User: Which surface does this minibinder cover on its target, a pentapeptide repeat-containing protein from Micromonosporaceae?

Target: MANPRREQPSEPAEPRLSAALRPADDDLEGLDGAFQLFVQGRDFSGADLAEAEIEQCRLSKVSLSGARGSGTTLVDCEIEQSDLANAVFEGGGLRRVKVTDSRLTGLTFLDGMVRDVTFQASKVDMVNFRSSTLLNVAFIGCDLTRADFYGTDLRGAVFTDCVLIGAQFSQAKMAGTRLAGCDLSGIGGVASLAGATIRADDVLALTELFAAELGIRIEAPER

Starting binder: MEKKFSNKEFSKIFGLPDIDPDDEDEVEAFYKFMKRRAKRKGISDEDFEKQFNEFFKKEFGIKD

In silico complex, binder last:
């Protein structure tokens, strides 16, 4: 059944950050319960952040590489120039978050709930969004090579100037999803594109995938 | 000692994301997300079901 509220793209709401963020103390040991902090240049690689709640924080040049953050929530946060590669946020929640110039390679966000989030100019390749719900989410200038959107609710999501080579969309809901300036070569689950809007320049890469989905054999030109 | 979600805690979590009660996929996803969090906080399945159903019914006026 169509859901007009979900199937119309809208701009993600911005993080609601205080004008007066406090710099994190030099001896800050973890991020659980962080509130209205500016955290800069800290290394939390491999940290245990299970069920952490992080609110109204700006994280700049922070490493969370390999962090174990199952059930972690971030609300009203900005993350910039940071490394979250191979972190695990299974069952996590994001609300009004902006991620810029960051490395999220192999991040696991299985069964997550995401709303009002912008990923901008970031490396988001091989990310696992399986079975997640993404509402009012924008990916702008991102590398999403081999990103896994299996079973993901992407209705109304916007992808602008993204590399989506080999991304998986099987079982995804994509009514109202918009894709412009994207490289869609080799995506899986092309049938899930039902109801999406794709800029004409981007759709040509899908020709062979559409044909295969319909059982159409394409004959190679004579050489 | 009985563990409960407070009304504030439910309101905070229900704002992430906004739920359309007529969209069964959104409701199911939200239910699963909340149940997982409740379990981690030590809330029994029975208490969670009661609290979730009462909140959902009150917020959205749903009979079932």
């Amino acid at each position: 059944m169509a859901n007009p509220r979900r199937e119309q793209p809208s701009e993600p709401a911005e993080p609601r950050l205080s004008a007066a963020l406090r710099p994190a103390d030099d001896d800050l040991e973890g991020l659980d319960g962080a509130f209205q902090l500016f955290v800069q240049g800290r290394d939390f690689s491999g940290a245990d952040l299970a069920e952490a709640e992080i609110e109204q924080c700006r994280l700049s040049k922070v490493s969370l590489s390999g962090a174990r953050g199952s059930g972690t929530t971030l609300v009203d946060c900005e993350i910039e120039q940071s490394d979250l590669a191979n972190a695990v946020f299974e069952g996590g929640g994001l609300r009004r978050v902006k991620v810029t110039d960051s490395r999220l390679t192999g991040l696991t966000f299985l069964d997550g709930m995401v709303r009002d989030v912008t990923f901008q100019a970031s490396k988001v390749d091989m990310v696992n969004f399986r079975s997640s719900t993404l509402l009012n989410v924008a990916f702008i200038g991102c590398d999403l090579t081999r990103a896994d959107f299996y079973g993901t609710d992407l209705r109304g999501a916007v992808f602008t100037d993204c590399v989506l080579i080999g991304a998986q969309f099987s079982q995804a809901k994509m009514a109202g999803t918009r894709l412009a300036g994207c490289d869609l070569s080799g995506i899986g689950g092309v049938a899930s594109l039902a109801g999406a809007t794709i800029r004409a320049d981007d759709v040509l890469a899908l020709t062979e995938l559409f044909a295969a989905e319909l059982g159409i054999r394409i004959e190679a030109p004579e050489r | 000692m009985e563990k409960k979600f407070s009304n504030k805690e439910f309101s905070k979590i229900f704002g992430l994301p906004d739920i359309d009660p007529d969209d069964e996929d959104e409701v199911e996803a939200f239910y699963k997300f909340m149940k997982r969090r409740a379990k981690r906080k030590g809330i029994s399945d029975e208490d969670f079901e009661k609290q979730f159903n009462e909140f959902f019914k009150k917020e959205f006026g749903i009979k079932d």

Model: It covers adjacent strands and loops around the target's G92, G93 and M113, flanked by acidic E51, E53 and D111 and basic R95, R115, R155 and K173. All structures and outcomes here are computed, not measured.

User: Does the binder with F33W and D47N bind better than the starting design?

Model: Yes, it is predicted to be far better and becomes the incumbent. In helix 2, F33 rests on the target's G92, G93 and M113. W33 spreads over G91, G92, G112 and M113 and hydrogen-bonds to the G91 and G92 backbone. Glycines leave backbone accessible, which plausibly suits a broad ring with an NH donor. Position 47 in helix 3 makes no lasting contact, though neither mutation is tested alone.

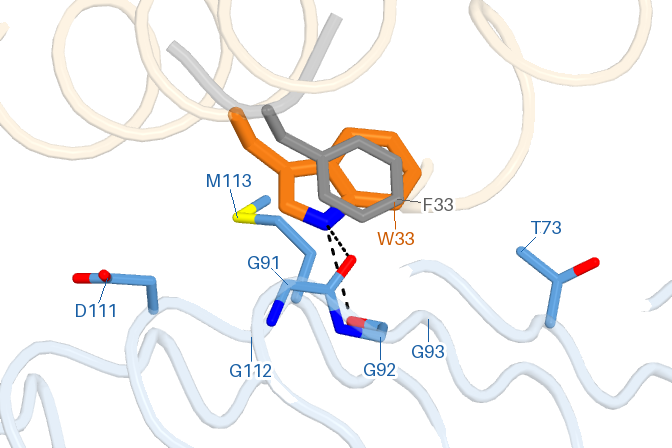
F33W near the target's G91, G92 and M113, with the old side chain gray, the new one orange and target residues blue. Each close-up shows one of several predicted models, with close polar atoms joined by dashes; the text follows the consensus of the predictions, so the two can differ.

User: In which direction do D18Q and A29L push binding?

Model: Sharply downward, by prediction. The incumbent's loop residue D18 hydrogen-bonds to the backbone of target R115, while A29 in helix 2 grazes target M113 and T133. The variant has no reliable placement, so its contacts cannot explain the drop.

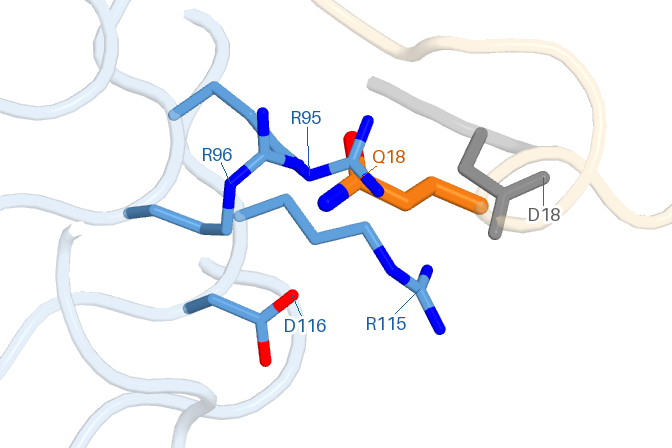
D18Q near the target's R95 and R115, with the variant overlaid on the earlier pose.

User: Tell me if P17F and I19V compromise binding.

Model: They don't; they strengthen predicted binding, and both are carried forward. In the binder's loop, P17 touches target M113, whereas F17 covers G93, M113 and V114 and keeps the backbone hydrogen bond to R115. Position 19 trades a glancing contact with target L135 for one with M113. The added nonpolar coverage may explain the gain, but the pair is not separated.

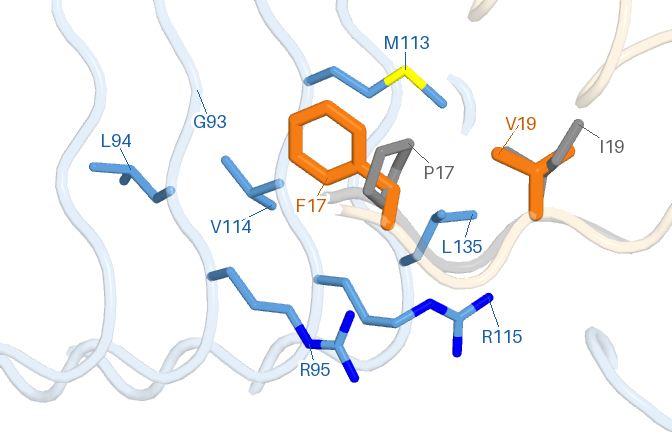
P17F and I19V beside the target's G93, M113, V114 and L135.

User: Is the F30L variant a better binder than the incumbent?

Model: Yes, it is predicted to be better and takes over. Both side chains lean from helix 2 against target M113, which the binder's A29 now also contacts. The smaller leucine may let the helix settle more snugly.

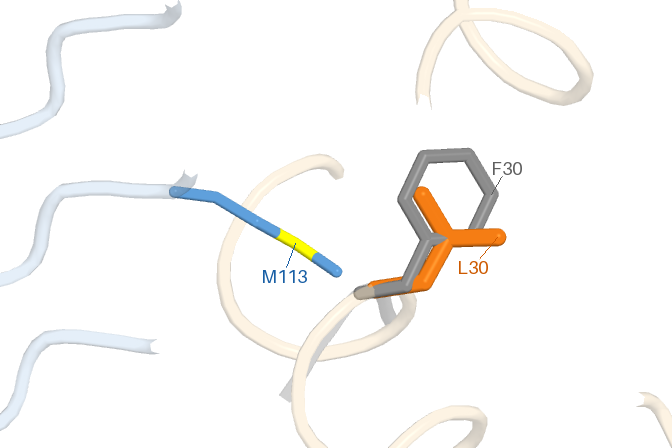
F30L beside the target's M113.

User: Which way does K39R push binding?

Model: Nowhere; predicted binding stays put, and K39 remains. Neither side chain at this helix 2 position holds a contact with the target.

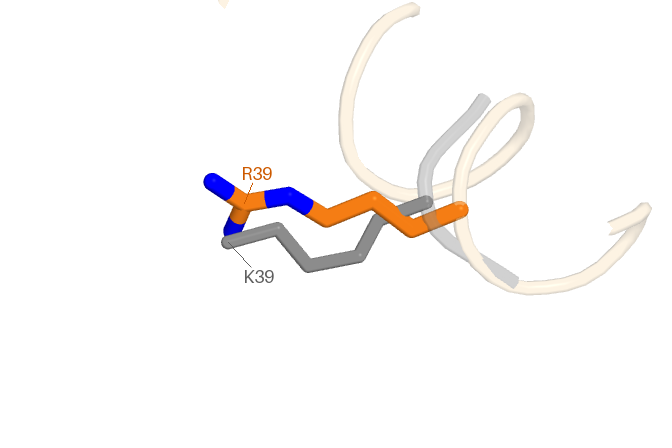
K39R, with no target residue close enough to draw.

User: Does A29G compromise binding?

Model: No, modelled binding is intact, though no better, so A29 stays. Alanine sits against target M113 and T133, which glycine only brushes. The methyl group appears dispensable.

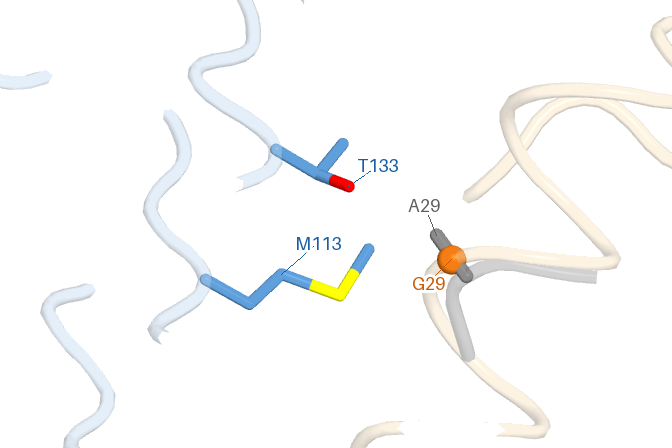
A29G beside the target's M113 and T133.

User: Do D18E and D23F make a better binder?

Model: No, a far poorer one by prediction. E18 keeps the backbone bond to target R115 and adds a salt bridge to R95. In the same loop, F23 gives up the salt bridge to target R155 and lies against R6. The binder's D25 also loses its bridge to target K173. Those lost charge pairs may outweigh the new one.

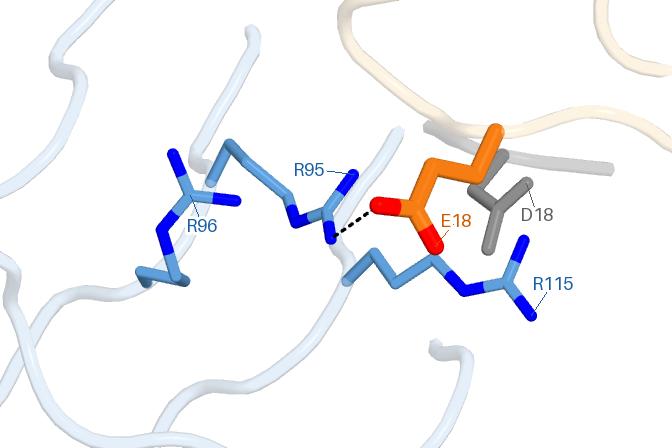
D18E near the target's R95 and R115.

User: Where does A29I take binding?

Model: Downward, in the model. Isoleucine touches target M113 and T133 as alanine does, but the binder's D23 and D25 lose their bridges to target R155 and K173. Since glycine is tolerated, the likely problem is bulk displacing nearby residues.

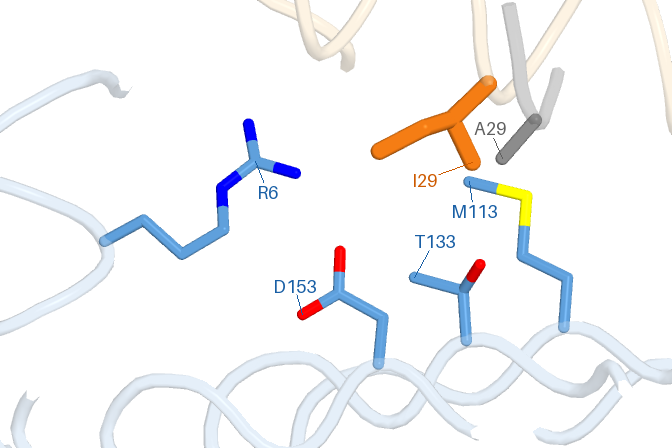
A29I near the target's M113 and T133.

User: Tell me if R37K compromises binding.

Model: No, predicted binding is about the same, and R37 stays. From helix 2, either residue forms a salt bridge with target E51 and a hydrogen bond to the G71 backbone. A long, positive side chain seems sufficient.

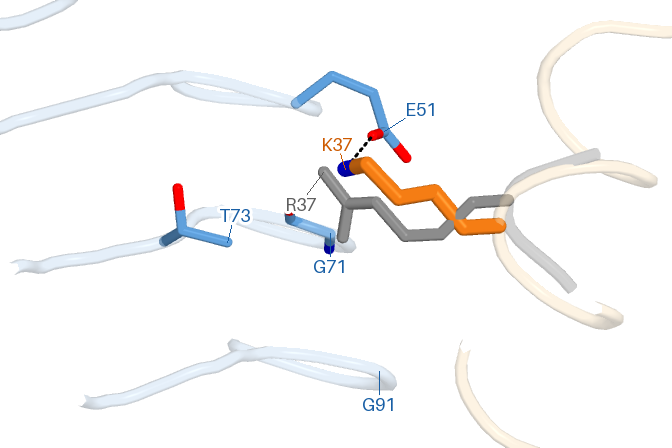
R37K beside the target's E51 and G71.

User: Does R37K with F55E beat the incumbent?

Model: No, they are predicted to be on par. K37 again preserves the links to target E51 and G71, and position 55 in helix 3 stays out of the interface.

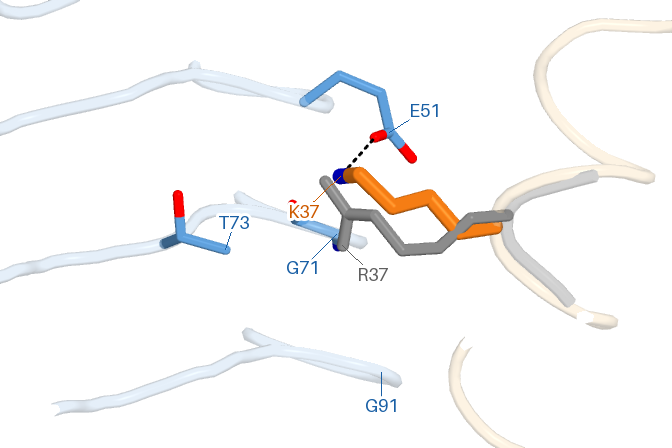
R37K, from the variant with F55E, near the target's E51 and G71.

User: In which direction do F17E and D25E push binding?

Model: Steeply downward, as computed. F17 covers target G93, M113, V114 and R115, while E17 only skims R5, R95 and R115. In helix 2, E25 keeps the bridges to target R155 and K173 but approaches the like-charged D153. Lost nonpolar contact and repulsion could both contribute.

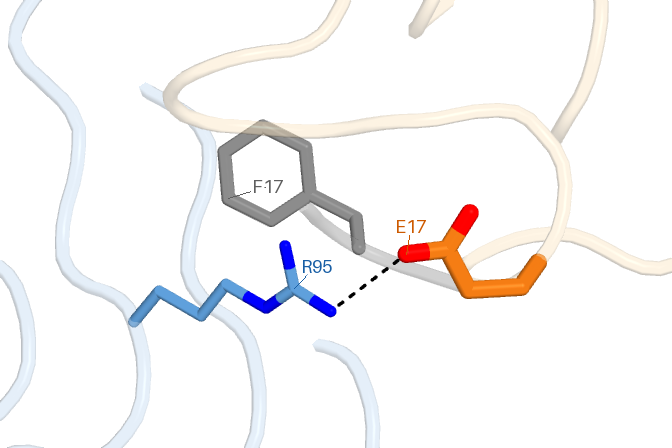
F17E near the target's R95, with the old binder overlaid on the new pose.

User: Do E2P and K8E compromise binding?

Model: No, predicted binding holds level, and the incumbent stays. Position 2 in the opening loop and position 8 in helix 1 have no lasting target contact before or after.

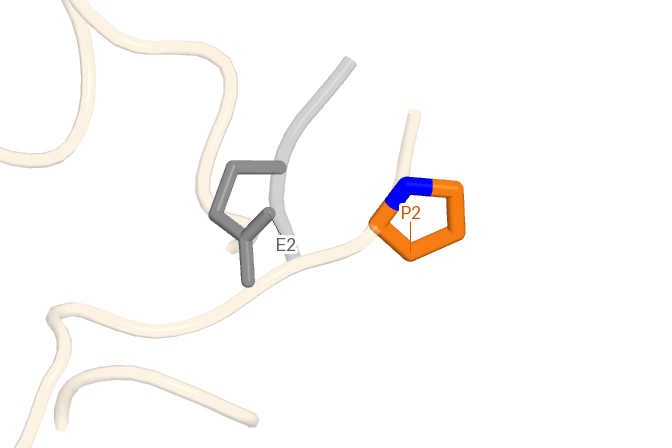
E2P, with the old binder overlaid on the new pose and no target residue near enough to draw.

User: Is the variant with Y31F and R37K a better binder?

Model: No, the predictions put it on par. Neither ring at position 31 in helix 2 engages the target, and K37 matches arginine's contacts with target E51 and G71.

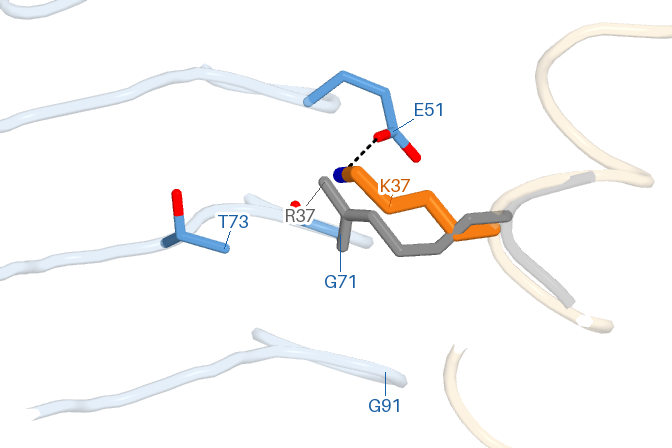
R37K, from the variant with Y31F, near the target's E51 and G71.

User: Which way does E28K move binding?

Model: Nowhere, by prediction, so E28 remains. This helix 2 position has no persistent target contact with either charge. A new bridge between the binder's D18 and target R5 brings no evident benefit.

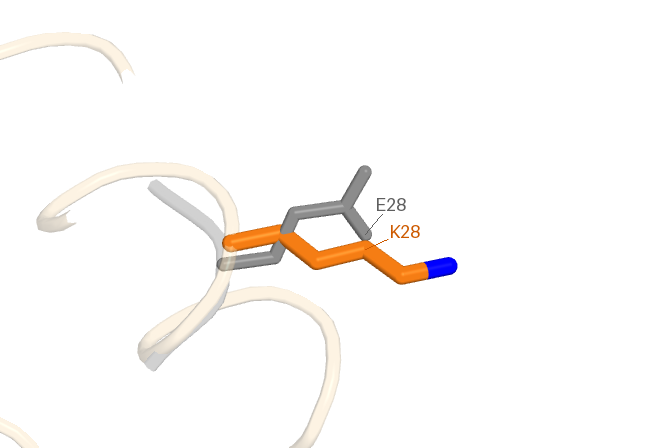
E28K, with no target residue within drawing range.

User: Tell me if D23F and R36K compromise binding.

Model: Yes, predicted binding is badly compromised. F23 exchanges the bridge to target R155 for contact with P4 and R5. R36 in helix 2 pairs with target D111, but K36 finds no stable partner. The binder shifts, separating its K12 from target E53 and its L16 from R95. Both D23F variants fall steeply, which suggests the aspartate matters, although each carries another mutation.

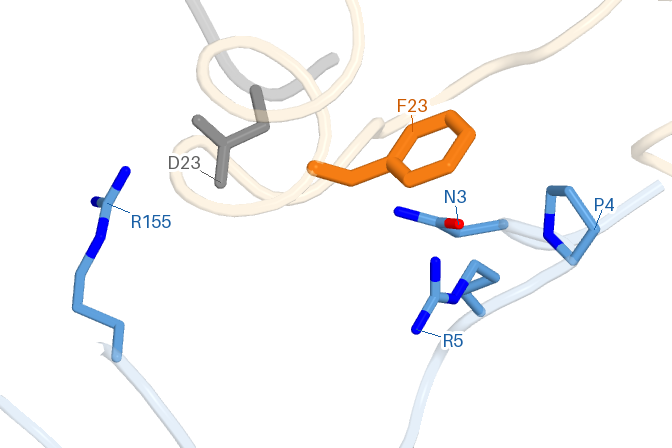
D23F near the target's P4, R5 and R155.

User: Do A29L and R36Y give a better binder than the incumbent?

Model: No, a much poorer one is predicted. L29 keeps target T133 but leaves M113 for R6. Y36 replaces the bridge to target D111 with a hydrogen bond to E90 and contact along E90, G91 and D111. The binder's D23 and D25 lose their bridges, as with A29I, so crowding is plausible, though the lost charge may count too.

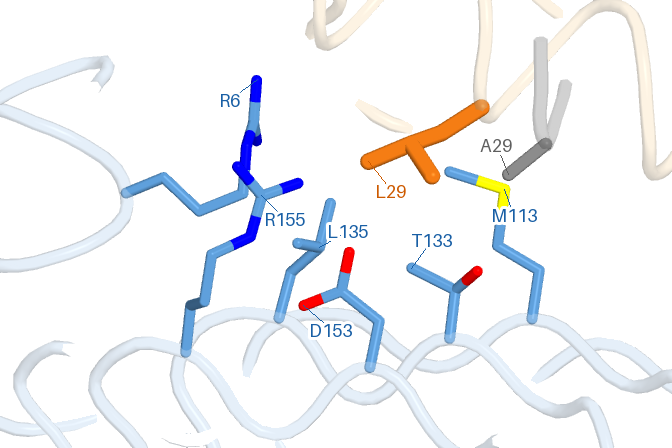
A29L near the target's R6, M113 and T133.

User: In which direction do F17W and W33Y push binding?

Model: Downward, according to the model. W17 keeps phenylalanine's contacts and also reaches target L94 and R95. Y33 touches target M113 and hydrogen-bonds to T73, but loses tryptophan's hold on the glycines, including the G91 and G92 backbone bonds. That loss is the likelier cause, though neither mutation is isolated.

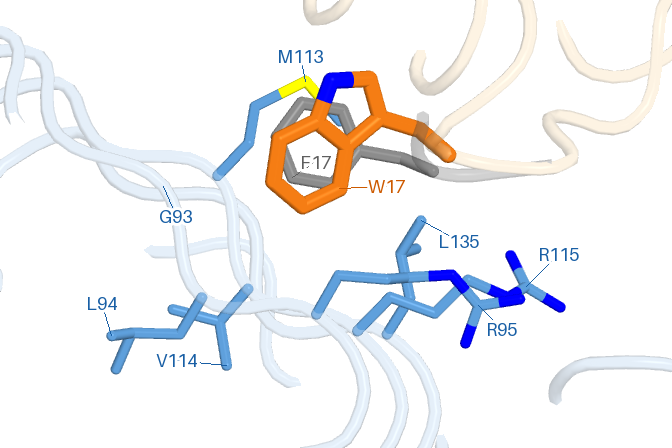
F17W beside the target's G93, L94, R95, M113 and V114.

User: Which design is best overall?

Model: The one carrying P17F, I19V, F30L, F33W and D47N, which is predicted to bind far better than the start.

Final binder: MEKKFSNKEFSKIFGLFDVDPDDEDEVEALYKWMKRRAKRKGISDENFEKQFNEFFKKEFGIKD

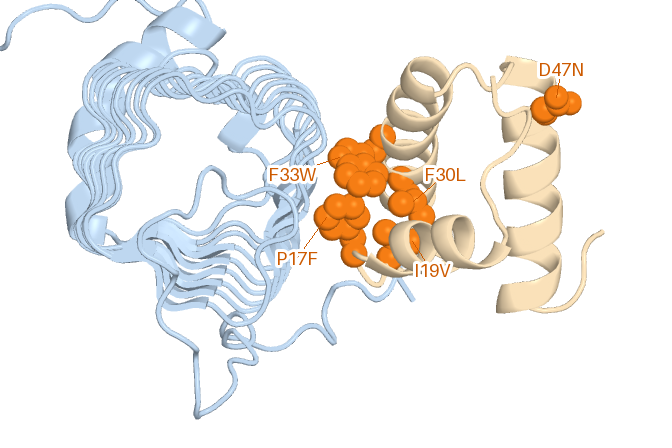
The whole final complex, with the target pale blue, the binder pale orange and side chains that differ from the start as orange spheres.

User: What does this target want from a binder?

Model: The predictions favor a nonpolar center around target M113: tryptophan at binder position 33 against the glycine backbone, phenylalanine at 17, leucine at 30, and alanine or glycine at 29. The binder's L16 and D18 add backbone hydrogen bonds to target R95 and R115.

Around that center they favor complementary charges. The binder's D23, D25 and E26 face target R155, K173 and R5. Its K12 pairs with E53, R36 with D111, and R40 and either arginine or lysine at 37 with E51.

They disfavor bulk at 29 and, on evidence from paired mutations, an acid at 17, tyrosine at 33, or replacing D23 or R36. The substitutions tried at 2, 8, 28, 31, 39 and 55 make little predicted difference.